The starting design was an antibody Fv set against a ribosome-associated protein from the Terrabacteria group.

Target sequence: MQEIRIHTEYIKLTQFLKWANIAATGSEANQMIRSGMVKVNGQVELRRGRKLYPGDCVEVKGAGLYCVIGGGSAEGASEGIDPEQLQKLPES

Starting design: VH: QVQLQQSGPRLVRPSQTLSLTCAISGDSVSATGSLWSWIRQSPSRGLEWLGRTFYTTEWHNDYAVSVKSRITVNPDTSRNQFTLQLNSVTPEDTALYYCARGFIKDESDHHEDFEYWGQGTLVTVSS VL: QSALTQPASVSGSPGQSITISCTGTSSDVRNEDLVNWYQQHPDKAPKVLLYEASKRASGVSSRFSGSKSGNTASLTISGLQAEDQADYHCSSYTLNGQLVFGGGTKLTVL

Predicted starting complex, target first:
């Protein structure tokens, strides 16, 4: 299980798959969703615009479980990790 | 035009299995984007979604938490239909049962809407 | 205890506009922009009116419109007609992806 931090109230499923480096492109993300490869909270999700909030978990066939967490600017714990550094995860 | 025709018994004894069938015309049970659901309605609980079956590259099922331990929804491609089996029924399962077709729209934010419904089957669970 | 709350009944006179609310009762229902609305006449199956909170299903009159604000989706029927007398149901999703319906609203046209 991996935790994926977001800095907005929510992230759409297509955007999440790119943000978590599960899909390289929006087209690939859409294909994964439409093929039934993606579950949100245990249920197959075919909606590419499904909103994901902190606490939601996304399971992707062949890639594993990815859970959304909220802003992580806890003092000390997050000083060495810039939230924008998380956005540098490969998305190509 | 999609049409859904229900069949099955209207009286079931407690502890037995409730079984209903929904025959489909105008679409295939394996059609991409079609989601085949069972929904029931009672005065005390209103409308309740029970579960669904659908095909993408393989068959999938999703079930409501409240019935997940007792429910099975199966497609039958050879007869172009899908079934509901609800085990260990009690009088609380007395309801009007519908099958319905939901459809995932292709554009931006797809959403399951139930445009086509079966005629409904009132199932009474009693001794 | 539905996760979606609707008023039990509403009424209006022909030609008026009425609004039916559908409110998430807990943080579990944050997908209010995925709300569907259904009309159900006696002894008939529900008929979809709106999806994605405000988009009209095929063949649905523009007298039916929808909106959302926060946890609340609203169905508005303008130019109320006798045939609008029916039960109205909303549906949405819980955070766990479960499809849920509101308790229903009986509309009486006076």
């Amino acid at each position: 299980m991996q935790e994926i931090r977001i800095h907005t109230e929510y992230i759409k499923l297509t955007q999440f798959l790119k943000w978590a480096n599960i899909a390289a492109t929006g087209s690939e993300a859409n294909q994964m969703i439409r093929s039934g490869m993606v579950k949100v909270n245990g249920q197959v999700e075919l909606r590419r615009g499904r909103k994901l909030y902190p606490g939601d978990c996304v399971e992707v066939k062949g890639a594993g479980l990815y859970c959304v967490i909220g802003g992580g600017s806890a003092e000390g714990a997050s000083e060495g990790i810039d939230p924008e550094q998380l956005q540098k995860l490969p998305e190509s | 035009q999609v049409q859904l025709q229900q069949s099955g018994p209207r009286l079931v004894r407690p502890s037995q299995t409730l079984s209903l069938t929904c025959a489909i015309s105008g679409d295939s049970v394996s059609a991409t984007g079609s989601l085949w659901s069972w929904i029931r309605q009672s005065p005390s609980r209103g409308l309740e979604w029970l579960g669904r079956t659908f095909y993408t590259t393989e068959w999938h099922n999703d079930y409501a938490v409240s019935v997940k331990s007792r429910i099975t929804v199966n497609p039958d491609t050879s007869r172009n239909q899908f079934t509901l089996q609800l085990n260990s029924v009690t009088p609380e399962d007395t309801a009007l049962y519908y099958c319905a077709r939901g459809f995932i729209k292709d554009e931006s934010d797809h959403h399951e809407d139930f445009e086509y419904w079966g005629q409904g089957t009132l199932v009474t669970v009693s001794s | 205890q539905s996760a979606l709350t609707q008023p039990a009944s509403v009424s209006g006179s022909p030609g008026q506009s009425i609004t039916i609310s559908c409110t998430g009762t807990s943080s579990d229902v944050r997908n209010e922009d995925l709300v569907n609305w259904y009309q159900q006449h006696p002894d008939k199956a529900p008929k979809v009116l709106l999806y994605e909170a405000s988009k009209r299903a095929s063949g649905v009159s523009s007298r039916f419109s929808g909106s959302k604000s926060g946890n609340t989706a609203s169905l508005t029927i303008s130019g109320l007609q006798a045939e609008d007398q029916a039960d109205y149901h909303c549906s949405s999703y819980t955070l766990n992806g479960q499809l849920v319906f509101g308790g229903g609203t009986k509309l009486t046209v006076l």

Every structure and binding outcome here was predicted, and none was measured. Numbering runs sequentially along each chain, without an antibody scheme.

Heavy-chain CDR-H2 lay across the target's Ser35, Val44 and Leu46, while CDR-H3 reached its Arg34, Leu46 and Arg48. The light chain met the target's loops around Gln43, Arg47, Lys51 and Tyr53. Each round edited the best design so far.

Let's start with light-chain Asn31Trp/Asn96His. Predicted binding hardly changed, and the edits were dropped. Despite its bulk, Trp31 in CDR-L1 only grazed target Tyr53, while His96 in CDR-L3 brushed target Val40, Asn41 and Gln43 as the asparagine had.

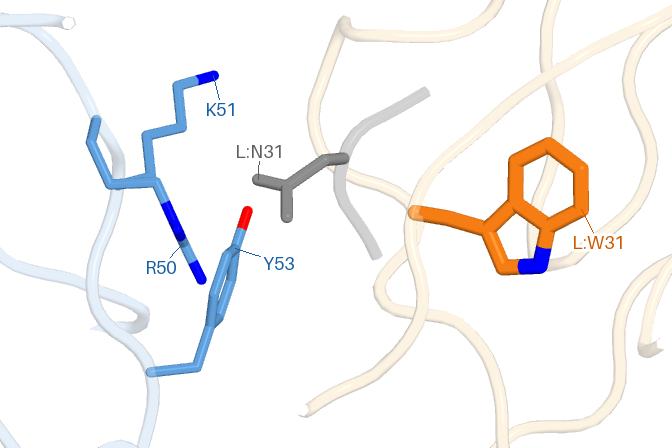
Light-chain Asn31Trp, with the old side chain gray, the new one orange, and target Arg50, Lys51 and Tyr53 blue. Throughout, dashed lines are the polar contacts of just the one model drawn; the description keeps to bonds found in a majority of the models.

The heavy-chain Arg52Ser/His110Tyr variant was predicted to bind worse. Arg52 in CDR-H2 had hydrogen-bonded to the backbone of target Val44, and His110 in CDR-H3 had skimmed target Arg47. Serine may be too short for that bond, but the variant could not be placed reliably.

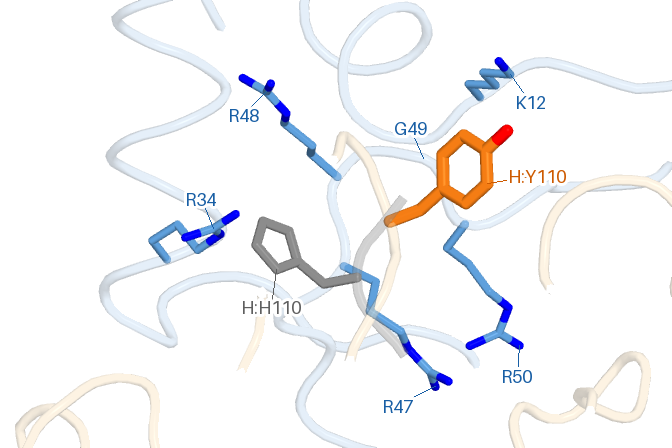
Heavy-chain His110Tyr, with target Lys12, Arg34 and Arg47 through Arg50.

After light-chain Leu34Glu/Leu95Asn, the modelled interface was plausibly more stable, and both edits were kept. In CDR-L1, a leucine that scarcely met target Arg47 became a glutamate that formed a salt bridge with it. In CDR-L3, position 95 kept its backbone hydrogen bond to target Arg50 but lost that to Asn41. Charge pairing is an appealing explanation, though neither edit was tried alone.

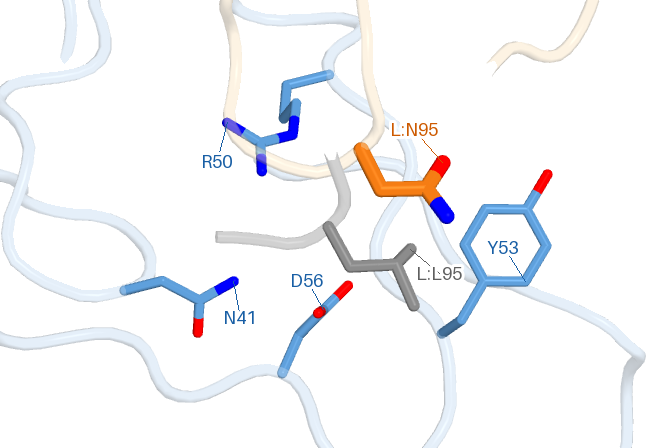
Light-chain Leu95Asn, with target Asn41, Arg50, Tyr53 and Asp56.

Heavy-chain Asp106Glu with light-chain Glu34Leu was computed to be roughly affinity-neutral and was set aside. Glu106 in CDR-H3 preserved the salt bridge to target Arg34 and added a backbone hydrogen bond to target Arg48, while Leu34 gave up the bridge to target Arg47. The effects may have cancelled, or that bridge may have mattered little.

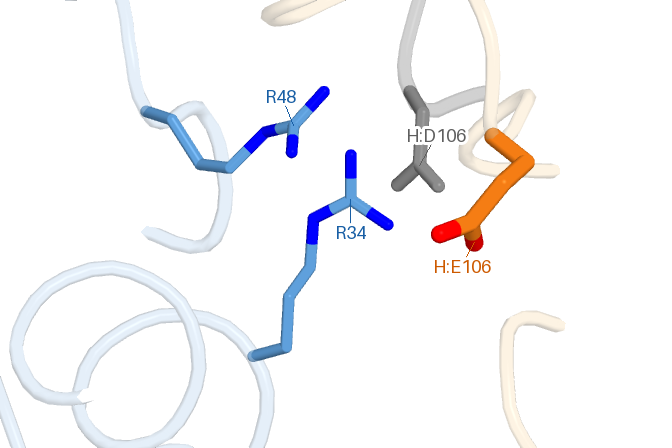
Heavy-chain Asp106Glu, with target Arg34 and Arg48.

Next, consider light-chain Gly97Ala. It left predicted binding about the same and was not kept. Both residues made only glancing contact near target Gln43 and Arg50, so this CDR-L3 position apparently had room for a methyl group but little use for it.

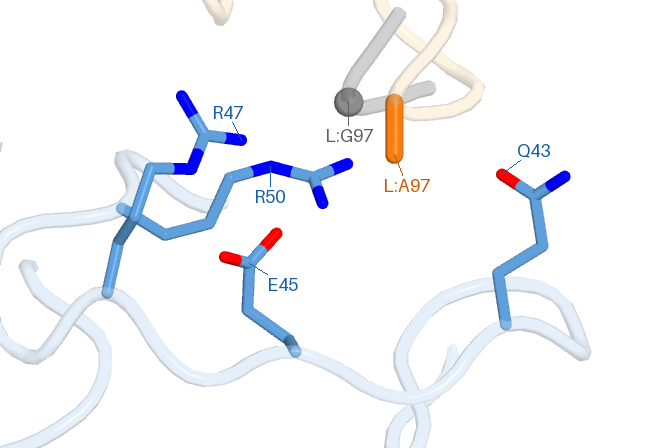
Light-chain Gly97Ala, with target Gln43, Glu45, Arg47 and Arg50.

For heavy-chain Thr56Ile/Thr57Arg, predicted binding was weaker. In CDR-H2, Thr56 had rested against Ser35 in a target helix and hydrogen-bonded to its backbone, which isoleucine's side chain cannot do. Arg57 may also have brought positive charge near target Lys61. Without a dependable pose, both ideas remained guesses.

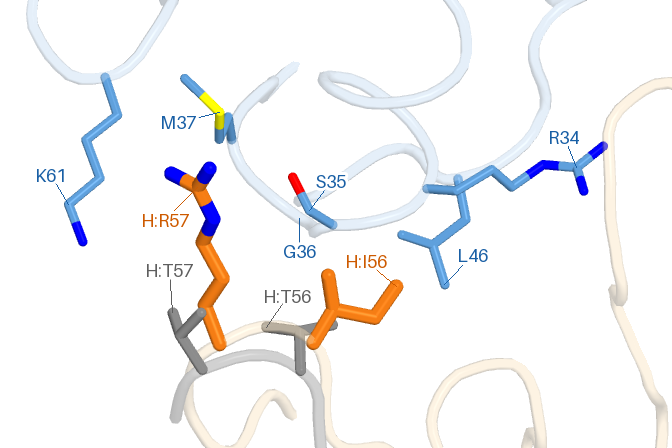
Heavy-chain Thr56Ile/Thr57Arg laid onto the earlier design's pose, with target residues including Ser35, Gly36 and Lys61.

With heavy-chain Thr56Glu and light-chain Arg30Ser, the modelled interface was plausibly less stable. Glu56 still touched target Ser35 but lost the hydrogen bond. In CDR-L1, Arg30 had leaned on target Tyr53 and hydrogen-bonded to it, and the short serine did neither. Light-chain Asp33 also lost its salt bridge to target Lys51.

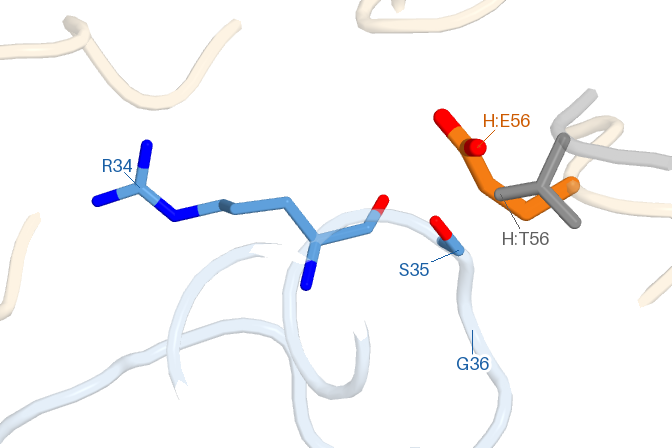
Heavy-chain Thr56Glu, with target Arg34, Ser35 and Gly36.

The prediction for heavy-chain Asp106Tyr with light-chain Gly97Lys was strongly affinity-reducing. No trustworthy pose emerged. Tyrosine removed the charge that had paired with target Arg34, and lysine added a positive charge where glycine had sat near target Arg47 and Arg50. Either could suit this basic surface poorly.

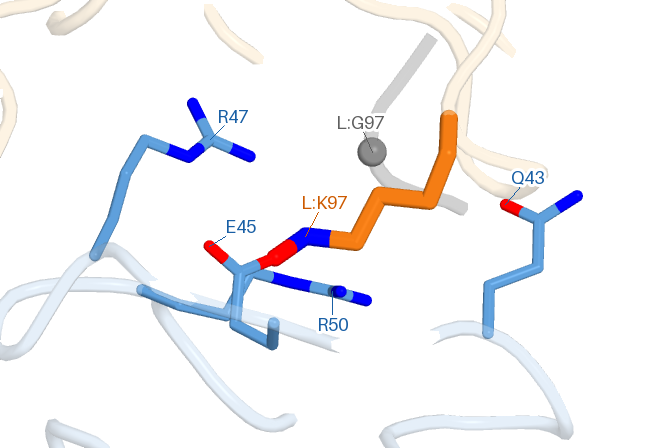
Light-chain Gly97Lys, with target Gln43, Glu45, Arg47 and Arg50.

Let's turn to heavy-chain His60Lys with light-chain Asn95Ile. The pair hurt predicted binding. In CDR-H2, the histidine ring had lain against target Val44, whereas lysine reached for target Gly36 and bonded to its backbone. Ile95 made backbone hydrogen bonds to target Asn41 and Arg50. Losing the ring's packing may have outweighed the added bonds.

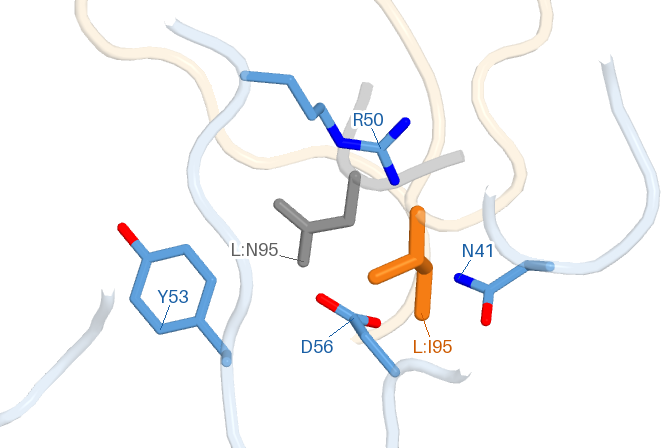
Light-chain Asn95Ile, with target Asn41, Arg50, Tyr53 and Asp56.

The heavy-chain His110Asp variant was predicted to bind better and became the best design so far. Histidine had hydrogen-bonded to target Arg47 and Gly49, yet aspartate made no lasting contact. Its CDR-H3 neighbours gained some instead: Ile104 met target Arg47, and Asp106 and Asp109 made new bonds to target Arg34. The benefit was probably indirect, through loop shape or extra negative charge facing an arginine-rich patch.

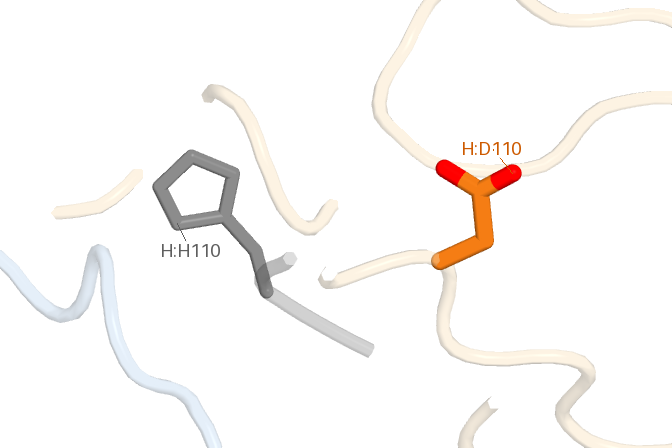
Heavy-chain His110Asp, with the old binder laid onto the new pose.

After heavy-chain Ile104Val and light-chain Arg30Ile, the interface was expected to be far less stable. The smaller valine held on to target Leu46 but no longer reached Arg47. Ile30 lost both the arginine's packing against target Tyr53 and its salt bridge to target Asp56. Either edit could have driven the decline.

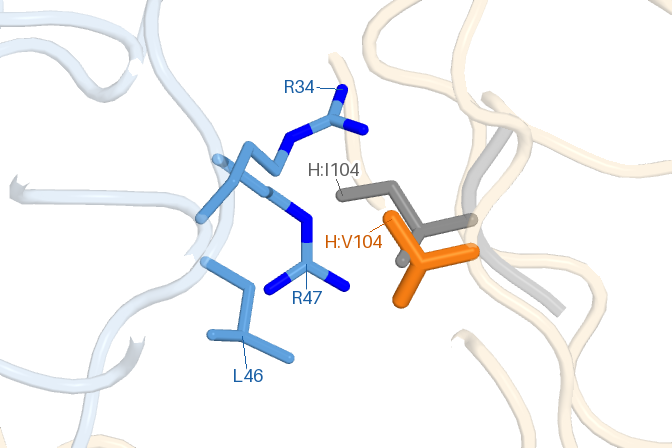
Heavy-chain Ile104Val, with target Arg34, Leu46 and Arg47.

Heavy-chain Lys105Arg was computed to be affinity-reducing. The charge and the backbone hydrogen bond to target Arg34 survived, but neighbouring Asp106 and Asp109 lost their recently gained bonds to that residue. The bulkier arginine may have nudged CDR-H3 out of its arrangement.

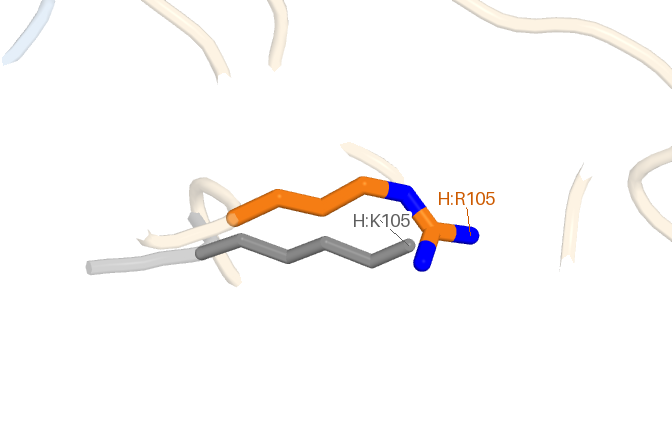
A close-up of heavy-chain Lys105Arg.

Now take heavy-chain Thr56Tyr/Lys105Glu. It hurt predicted binding badly, and the variant's placement was uncertain. A large ring may not fit where threonine had nestled against target Ser35 and Gly36, though the charge reversal at heavy-chain position 105 could also have contributed.

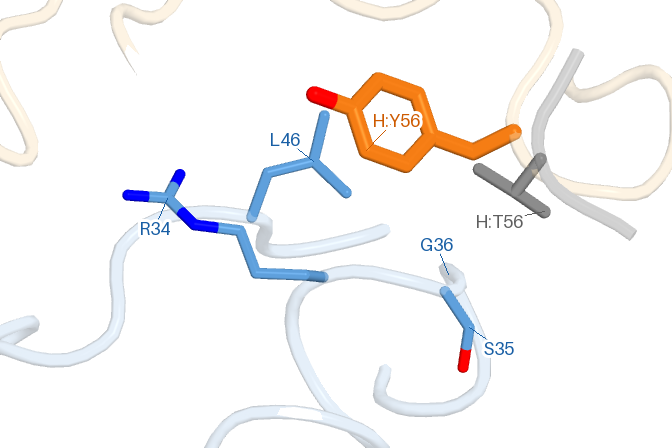
Heavy-chain Thr56Tyr, with target Arg34, Ser35, Gly36 and Leu46.

For heavy-chain Ile104Tyr with light-chain Tyr93Trp, predicted binding improved, and both edits were carried forward. Tyr104 retained the packing against target Leu46 and Arg47 and added hydrogen bonds to the Leu46 backbone and to Arg48. A ring with a polar tip seems suited to that partly greasy, partly charged loop. In CDR-L3, the larger Trp93 settled against target Gln43, where tyrosine had lacked any consistent contact. Either edit or both may have helped.

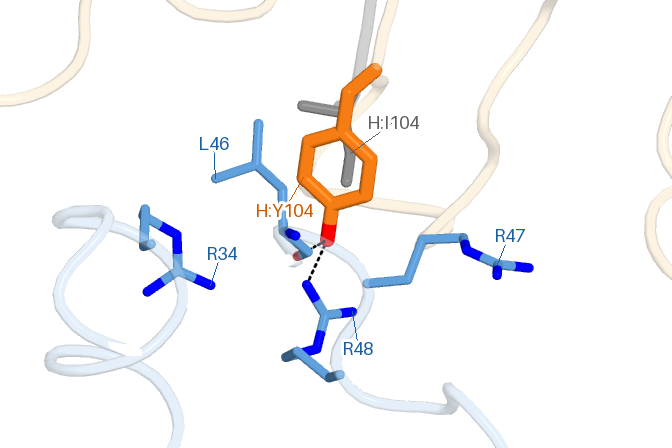
Heavy-chain Ile104Tyr, with target Arg34, Leu46, Arg47 and Arg48.

The modelled interface after heavy-chain Gly33Leu/Leu35Tyr was plausibly much less stable. In CDR-H1, Leu33 gained contact with target Arg34, while Tyr35 lost leucine's faint touch on target Leu46. Heavy-chain Tyr104 lost its hydrogen bonds, suggesting that the added bulk disturbed CDR-H3.

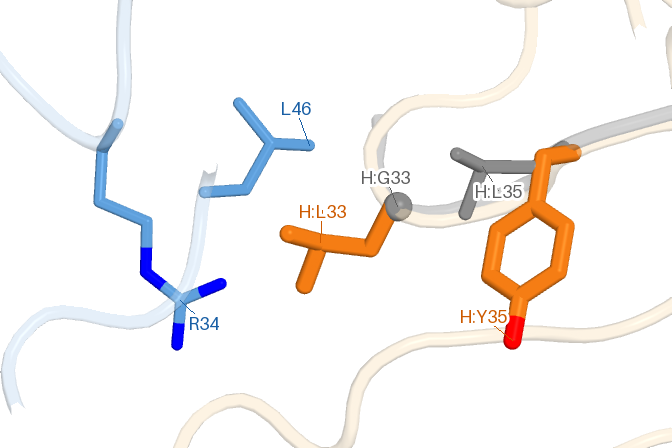
Heavy-chain Gly33Leu/Leu35Tyr, with target Arg34 and Leu46.

Heavy-chain Leu35Phe with light-chain Arg30Leu was predicted to be strongly affinity-reducing. There was no reliable pose to inspect, but leucine could not replace arginine's salt bridge to target Asp56, and phenylalanine may have crowded the neighbouring loops.

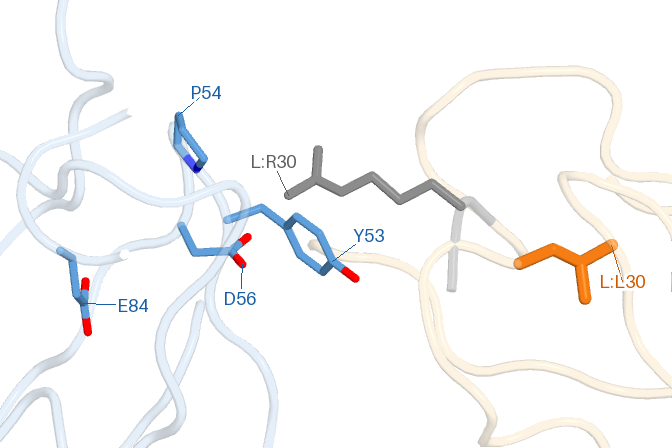
Light-chain Arg30Leu, with target Tyr53, Pro54, Asp56 and Glu84.

The best design overall combined heavy-chain Ile104Tyr/His110Asp with light-chain Leu34Glu/Tyr93Trp/Leu95Asn. It ranked far above the start in predicted binding, with a confidently modelled interface.

Final design: VH: QVQLQQSGPRLVRPSQTLSLTCAISGDSVSATGSLWSWIRQSPSRGLEWLGRTFYTTEWHNDYAVSVKSRITVNPDTSRNQFTLQLNSVTPEDTALYYCARGFYKDESDDHEDFEYWGQGTLVTVSS VL: QSALTQPASVSGSPGQSITISCTGTSSDVRNEDEVNWYQQHPDKAPKVLLYEASKRASGVSSRFSGSKSGNTASLTISGLQAEDQADYHCSSWTNNGQLVFGGGTKLTVL

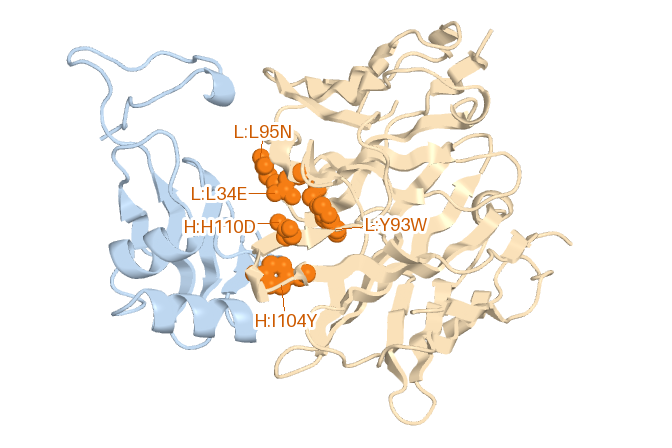
The whole final complex, with the target pale blue, the binder pale orange and side chains that differ from the start as orange spheres.

Against this target, the predictions favor acidic side chains facing its basic patch. Heavy-chain Asp106 paired with target Arg34 and Arg48, and light-chain Asp33 and Glu34 with target Lys51 and Arg47, respectively. Heavy-chain Asp109 bonded to the target's backbone, and neighbouring Asp110, the only improvement isolated by a single edit, helped without steady contact.

They also favor rings along the target's Gln43 to Arg48 stretch: heavy-chain Phe54, His60 and Tyr104, and light-chain Trp93. On either side, they prefer a small hydrogen-bonding threonine at heavy-chain 56 against target Ser35, and a long, positive arginine at light-chain 30 against target Tyr53 and Asp56.

Every variant replacing that threonine or arginine fared worse, as did those with aromatics at heavy-chain 35, though always alongside another edit. The predictions argue against those changes, against arginine at heavy-chain 105, and against removing the acid at heavy-chain 106 while adding positive charge beside the target's arginines.